The surface that the binder covers on its target, a TnsA endonuclease N-terminal domain-containing protein from Alteromonadales, comprises a strand, several helices and their neighbouring loops, with aromatic and aliphatic side chains lying among charged ones. The binder is a minibinder of 75 residues. All structures and binding changes described here are computational predictions rather than experimental observations.

The target sequence is: MKGKTKTAKHRSKFTINFYSHLNKCHMWCESFLEMNYALTLEFDESVKSYCTQPEYFSVYGKRYTPDFLIEYKSGYSDYVEVKHTHFIDDDFFSLHHLRKEVIYQHNRHELMLVSELDLDSKIISNYELLRPYKQIDVEPITPLLVKLPRKLTLKRLEFYISKHSNGTRAHAWALVAHQFFDFDARFNLGPDTLLMRRLG

The starting binder sequence is: MSEERRRDIAMIEKLISLLEKGKVKEFVKEHNDYFGGKPIALYLVTKDPDADDPDDLPINEFITFLKNHLRVLRN

Here is the predicted structure of the unmutated complex.
């Protein structure tokens, strides 16, 4: 899915051209909060695809476009409104409730609300560090994973890949970026980071 | 490290410095001149420098983003 092209009036605003590896296309984000949320979707294994600025809905005669539409691997979909808590007051909540009702009656999807309180800055920093490695094809080296221990450091994964394949450090980081391993993203990703191999 | 990567690091450091010094108009010009027309995550789409009033830009979030990108480039 692709976001809509901005009008000339909107071009005076700050926007970010975000490349989505999951969707294999560029998307427009209208804030760092939206960009950071998109980044979490890139690392959410339950997400099949997503887009920014999906279709609009008429809510009491006013056009409303949610910030995101997410399609999950399960087949469910959700719309998402992304809003900084500074702009969330009682009037916003009342409007959000009306928007939820209109969307639900239209197509039975939920409208979620996400704020900066839902996003951890350390996790975001680690995901930004991993994102470039998503472009690396790890298929040739995934057969090697069967013989690895359940827990190992990133440094040991690097060593194993270089010893048993033509792969490099970048392939080890790419395996993490492609979610073959879990790690505690609340702490700086580095050589001593403990990885836990994912089953399935 | 490639020469392009070294140039990118130097530019990001300059951009952070400009924001920390409150030189927002210079930041917008320098950023857009260097990254404009390139499909990267740091791309700003702004056509009117006067429309990018310092009070309208999310300065601290921008600095945080640039520092994260510097971490990427130095990795």
């Amino acid at each position: 899915m692709k976001g809509k092209t901005k009008t000339a009036k909107h071009r005076s605003k700050f926007t970010i051209n975000f490349y989505s590896h999951l969707n294999k296309c560029h998307m427009w984000c209208e804030s760092f909060l939206e960009m950071n949320y998109a980044l979490t979707l890139e690392f959410d294994e339950s997400v099949k695809s997503y887009c920014t600025q999906p279709e609009y809905f008429s809510v009491y005669g006013k056009r409303y476009t949610p910030d995101f539409l997410i399609e999950y691997k399960s087949g469910y979909s959700d719309y998402v409104e992304v809003k900084h808590t500074h702009f969330i007051d009682d009037d916003f909540f009342s409007l959000h409730h009306l928007r939820k009702e209109v969307i639900y009656q239209h197509n039975r999807h939920e409208l979620m609300l996400v704020s900066e309180l839902d996003l951890d800055s350390k996790i975001i920093s680690n995901y930004e560090l991993l994102r470039p490695y998503k472009q690396i094809d790890v298929e040739p080296i995934t057969p090697l994973l069967v013989k690895l221990p359940r827990k190992l450091t990133l440094k040991r994964l690097e060593f194993y890949i270089s010893k048993h394949s033509n792969g490099t450090r970048a392939h080890a980081w790419a395996l993490v970026a492609h979610q073959f391993f879990d790690f505690d993203a609340r702490f700086n990703l580095g050589p001593d980071t403990l990885l836990m191999r994912r089953l399935g | 490290m490639s020469e392009e990567r070294r140039r990118d690091i130097a530019m990001i450091e300059k951009l952070i410095s400009l924001l920390e010094k409150g030189k927002v108009k210079e930041f917008v010009k320098e950023h857009n001149d260097y990254f404009g027309g390139k499909p990267i995550a740091l791309y700003l789409v702004t056509k009117d420098p006067d429309a990018d009033d310092p009070d309208d830009l999310p300065i601290n979030e921008f600095i945080t983003f640039l520092k994260n990108h510097l971490r990427v480039l130095r990795n």

Each mutant is made from, and compared with, the best design so far, termed the incumbent.

The first mutant changes valine 72 to asparagine in the binder's third helix, where the valine rests against target Leu129. It is predicted to be a far worse binder than the incumbent and cannot be placed reliably on the target. A polar amide is probably a poor partner for the leucine, since it must shed water without receiving hydrogen bonds in return.

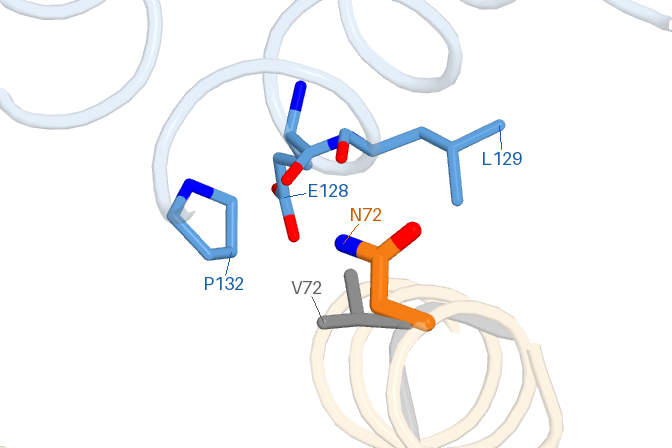
Valine 72 (gray) to asparagine (orange), laid onto the incumbent's pose, with target Glu128, Leu129 and Pro132 in blue. The close-ups each come from a single predicted structure, whose polar contacts are dashed; the discussion ignores those that don't recur across predictions.

Proline 39 to lysine is paired with asparagine 75 to valine. The proline has no persistent target contact, whereas the terminal asparagine lies against target Leu129 and Trp173 and hydrogen-bonds to Tyr133 and Arg169. The computed result is a loss in affinity. Valine keeps the nonpolar contacts and reaches target Arg169 through its backbone, but the Tyr133 bond disappears and the binder shifts, leaving target Asn17 and Trp28. The lysine finds no steady partner. Loss of the amide is a plausible cause, although removing the proline may also matter.

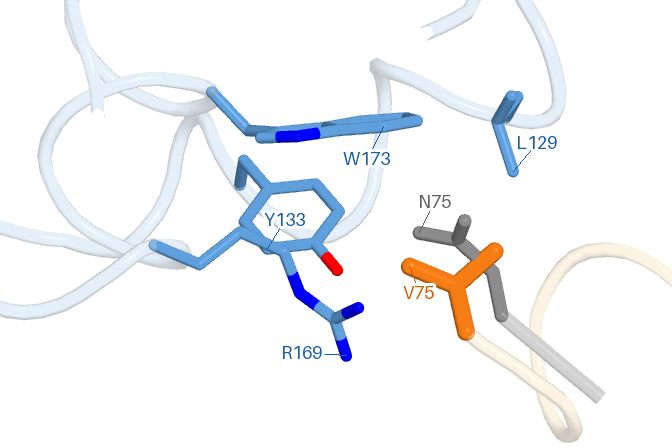
Asparagine 75 to valine, with target Leu129, Tyr133, Arg169 and Trp173.

In the third helix, leucine 57 to arginine and glutamate 61 to methionine replace residues that touch target Phe14 and Phe32, respectively. With these substitutions, the predicted affinity falls steeply. No dependable complex emerges. A charged arginine may suit this aromatic patch less well than leucine, but its effect cannot be separated from that of the methionine.

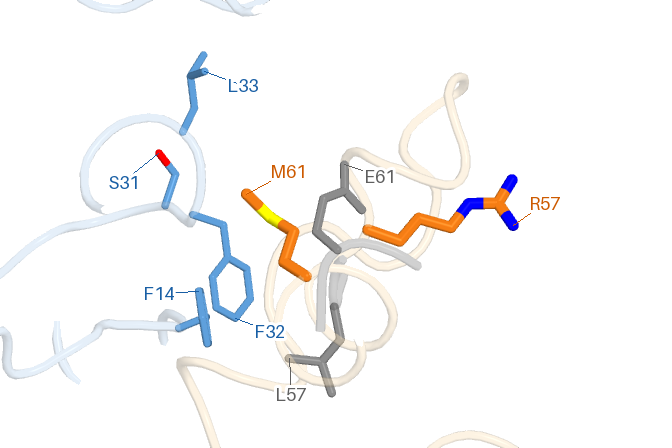
Leucine 57 to arginine and glutamate 61 to methionine, laid onto the incumbent's pose near target Phe14 and Phe32.

The next mutant combines valine 45 to leucine with proline 58 to leucine. The valine, in the binder's strand, contacts target Trp28, and the helical proline meets target Phe14 and Phe32. This mutant is modelled as a much weaker binder than the incumbent, with no well-defined position on the target. The larger side chains may be hard to accommodate together in the starting arrangement.

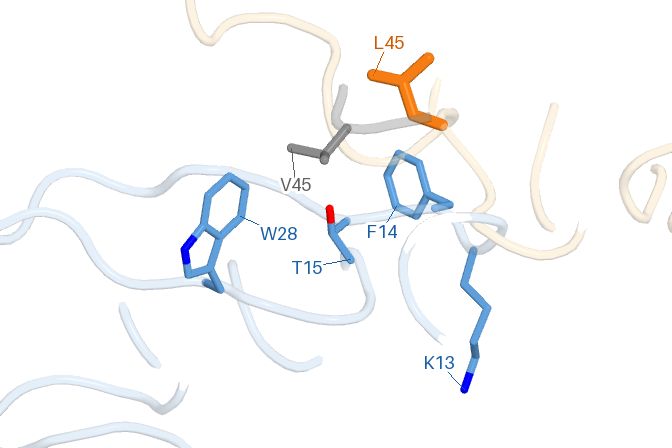
Valine 45 to leucine, superimposed on the incumbent's pose, with target Phe14, Thr15 and Trp28.

Valine 45 to leucine, at the contact with target Trp28, is also tested with leucine 44 to glutamine, whose original side chain only grazes target Thr15. The prediction is a large loss in affinity, and the binding mode is unresolved. The substitution shared with the previous mutant invites suspicion, but neither mutant isolates it.

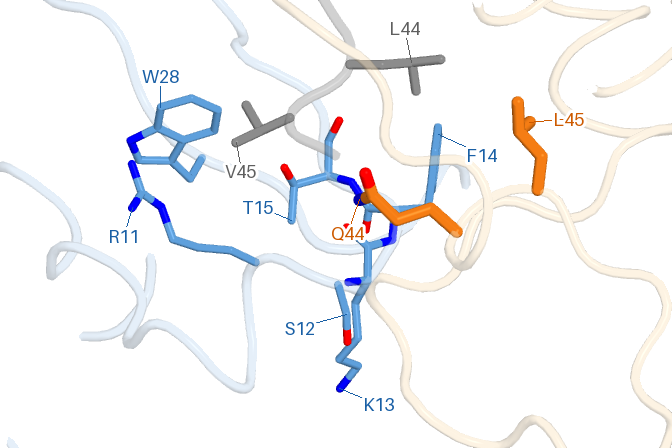
Leucine 44 to glutamine and valine 45 to leucine, laid onto the incumbent's pose beside target Phe14, Thr15 and Trp28.

Lysine 47 to serine alters a strand residue without a lasting target contact, while glutamate 61 to alanine shortens a side chain lying against target Phe32. With this pair, the computed affinity drops sharply. The mutant has no reliable placement. Alanine may be too short to cover the aromatic ring as the methylene groups of glutamate can, though the serine could contribute.

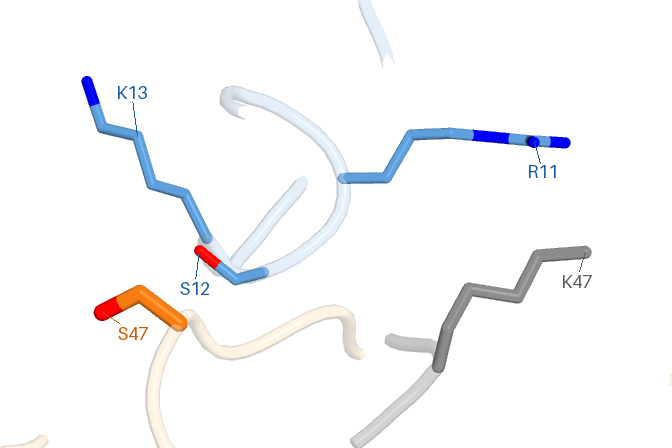
Lysine 47 to serine, superimposed on the incumbent's pose, with target Arg11, Ser12 and Lys13.

Tyrosine 43 to methionine is combined with arginine 71 to asparagine. The loop tyrosine touches target Asn17. The helical arginine lies against target Leu129 and hydrogen-bonds to Ser125, Asn126 and the backbone of Ser125 and Leu189. The mutant is expected to bind far less well than the incumbent and yields no trustworthy complex. Asparagine presumably lacks the reach to maintain that network, and methionine offers neither the ring nor the hydroxyl of tyrosine.

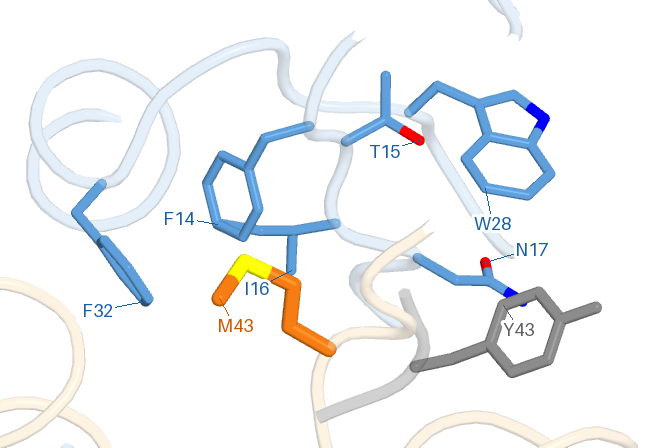
Tyrosine 43 to methionine, laid onto the incumbent's pose, with target Ile16, Asn17 and Trp28.

Leucine 42 to glycine and proline 54 to phenylalanine both affect loop residues that make no steady contact with the target. The computed result is a large gain in affinity, and the mutant becomes the incumbent. Binder Gly42 forms a backbone-to-backbone hydrogen bond with target Tyr19, and the backbone of binder Ala41 bonds to target Arg131. Binder Tyr43 moves from target Asn17 onto Phe18 and Met35, while binder Val45 and Phe65 release target Trp28 and Glu128, respectively. Glycine's flexibility may let the loop settle against the target. The new phenylalanine has no consistent contact, but replacing proline could also reshape the binder, so neither substitution can take sole credit.

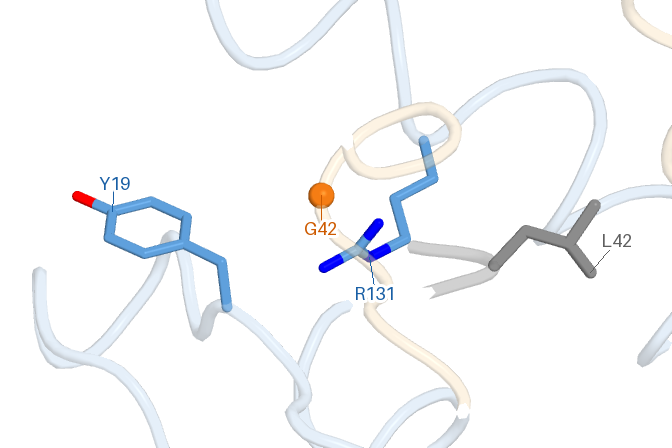
Leucine 42 to glycine, with the earlier binder laid onto the new pose beside target Tyr19 and Arg131.

Lysine 47 to isoleucine is tested alone. In the incumbent, this lysine lies against target Ser12 and hydrogen-bonds to its backbone. With isoleucine, the predicted affinity rises, and the substitution is carried forward. The new side chain merely brushes target Lys13 and Phe14, but binder Asp48 and Ala51 now contact that lysine, the aspartate also pairing with its backbone. Binder Gly42 loses its bond to target Tyr19, and binder Val45 loosens from target Phe14 and Ile16. Because β-branched residues favour extended conformations, isoleucine may act mainly by steadying the binder's strand.

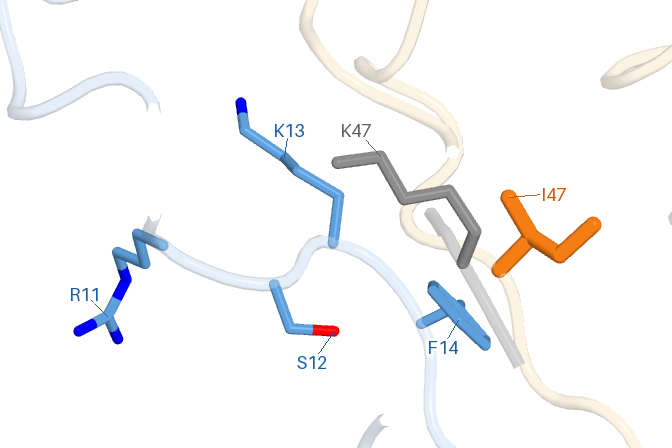
Lysine 47 to isoleucine, with target Ser12, Lys13 and Phe14.

Tyrosine 43 to valine is paired with asparagine 75 to tyrosine. Binder Tyr43 now sits among target Ile16, Phe18, Met35, Glu128 and Arg131, hydrogen-bonding to the glutamate, and binder Asn75 retains its original contacts. The mutant is predicted to be a worse binder than the incumbent. Valine reaches only target Met35, while the terminal tyrosine leans on target Arg169 and Trp173 without the former hydrogen bonds. Contacts gained elsewhere, including a salt bridge from binder Asp53 to target Lys13, apparently do not compensate.

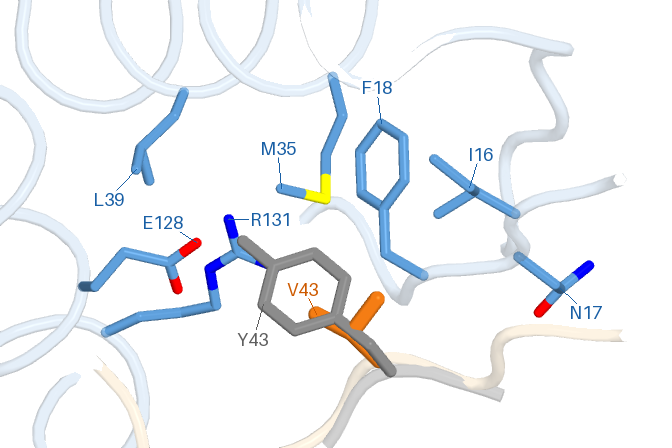
Tyrosine 43 to valine, with target Ile16, Phe18, Met35, Glu128 and Arg131.

Phenylalanine 65 to tyrosine adds a hydroxyl to a third-helix ring that rests on target Phe32 and Met35. The calculation shows essentially no change in affinity, and the incumbent is retained. Tyrosine keeps both partners, suggesting that the ring does the work and the hydroxyl is merely tolerated.

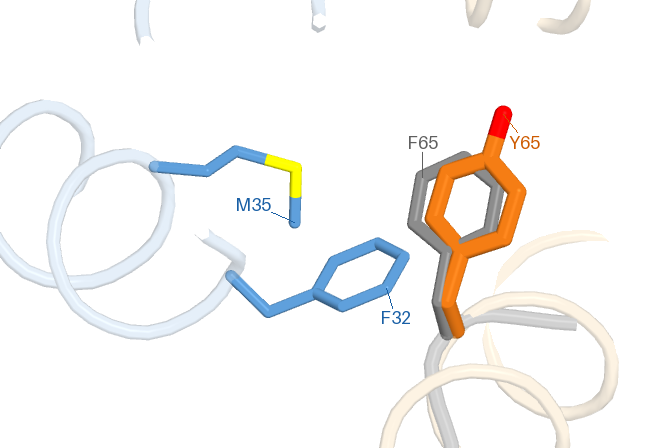
Phenylalanine 65 to tyrosine, with target Phe32 and Met35.

Glycine 42 to lysine accompanies phenylalanine 62 to tyrosine. The glycine lies at the fringe of target Asn17, Phe18 and Arg131, and the helical phenylalanine meets target Phe14 and Phe32. With both substitutions, the modelled affinity falls. The new residues keep the same neighbours, and although a salt bridge from binder Asp56 to target Lys4 is lost, the contacts do not clearly explain the result. Reduced loop freedom or a partly buried hydroxyl could be responsible.

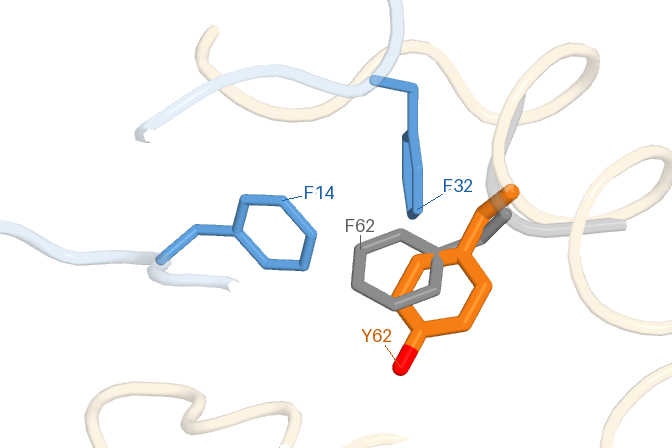
Phenylalanine 62 to tyrosine, with target Phe14 and Phe32.

Proline 58 to leucine is next combined with asparagine 68 to glutamate, both in the third helix. The proline contacts target Phe14 and Phe32, and the asparagine touches and hydrogen-bonds to target Ser125. The mutant is predicted to bind better than the incumbent and replaces it. Leucine keeps both aromatic partners, and glutamate preserves the serine contact while extending to target Glu128. Binder Leu44, Asp53 and Leu57 gain contacts with target Asn17, Lys13 and His84, respectively, as binder Ala51 and Asp56 lose theirs. Leucine may suit the helix and its nonpolar surroundings better than proline, but the glutamate may contribute too. The earlier predicted loss with this leucine thus seems to depend on its companion substitution or on the starting background.

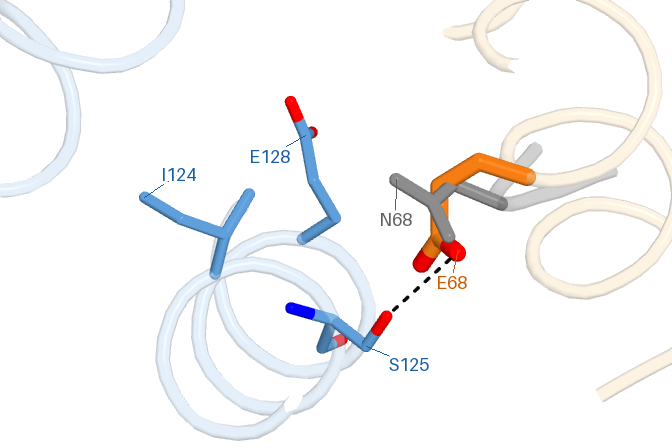
Asparagine 68 to glutamate, with target Ile124, Ser125 and Glu128.

Valine 45 to leucine is then paired with asparagine 75 to histidine. The valine now only skims target Phe14, Thr15 and Ile16, while the asparagine still engages target Leu129, Tyr133, Arg169 and Trp173. No appreciable change in affinity is computed, so the incumbent stands. Histidine preserves the hydrogen bonds to target Tyr133 and Arg169, probably because its ring nitrogens can stand in for the amide. The new leucine rests on target Phe14, although some packing on target Phe32 and Leu129 is lost elsewhere. Leucine at binder position 45 is therefore tolerated in this context.

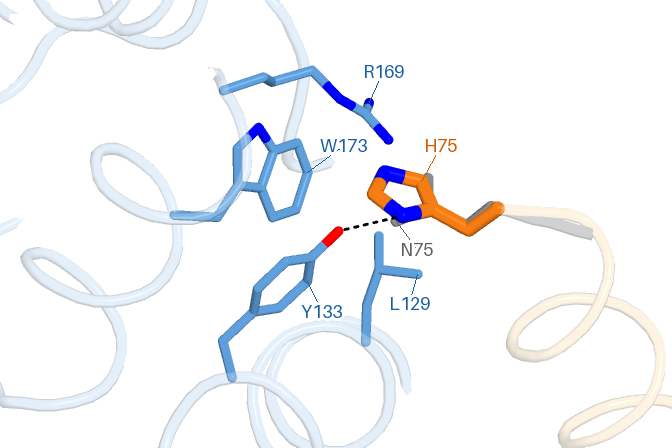
Asparagine 75 to histidine, with target Leu129, Tyr133, Arg169 and Trp173.

Glutamate 61 to valine and phenylalanine 62 to aspartate replace helical neighbours that both touch target Phe32, the phenylalanine also meeting target Phe14. With these substitutions, the predicted affinity falls steeply, and the binder cannot be positioned with confidence. Aspartate probably puts a charge where the target's rings need a nonpolar partner, and valine may weaken the helix.

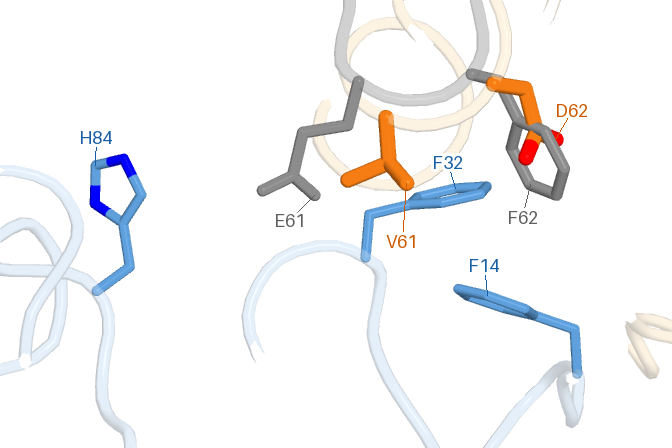
Glutamate 61 to valine and phenylalanine 62 to aspartate, laid onto the incumbent's pose, with target Phe14, Phe32 and His84.

The best design of the series carries leucine 42 to glycine, lysine 47 to isoleucine, proline 54 to phenylalanine, proline 58 to leucine and asparagine 68 to glutamate. It is predicted to bind far better than the starting design, through a confidently modelled interface.

Its sequence is: MSEERRRDIAMIEKLISLLEKGKVKEFVKEHNDYFGGKPIAGYLVTIDPDADDFDDLLINEFITFLKEHLRVLRN

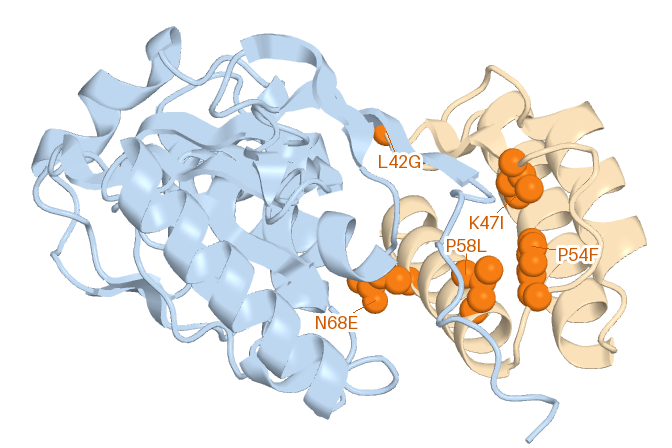
The whole final complex, with the target pale blue, the binder pale orange and the side chains that differ from the start as orange spheres.

The predictions favour a binder that pairs with the target's strand and lays a helix across its nonpolar surface. The backbones of binder Leu44, Thr46 and Asp48 bond to those of target Asn17, Thr15 and Lys13, apparently helped by isoleucine at binder position 47 and perhaps by glycine at 42. Binder position 43 suits tyrosine, whose ring covers target Ile16, Phe18 and Met35 and which also hydrogen-bonds to target Glu128 and Arg131. The patch formed by target Phe14, Phe32 and Met35 is well served by leucine at binder position 58, the long side chain of glutamate at 61, phenylalanine at 62 and either phenylalanine or tyrosine at 65, with binder Leu57 covering the nearby target His84, His86 and Phe87.

Towards the binder's C-terminus, the predictions favour glutamate at 68 and arginine at 71 for hydrogen bonding to target Ser125, nonpolar valine at 72 against target Leu129, and asparagine or histidine at 75 to engage target Tyr133 and Arg169. They argue most directly against a polar amide at binder position 72. With less certainty, because the substitutions come in pairs, they also discourage charge at binder positions 57 and 62, smaller side chains at 43 and 71, replacement of the glutamate at 61, and terminal residues that give up the side-chain hydrogen bonds.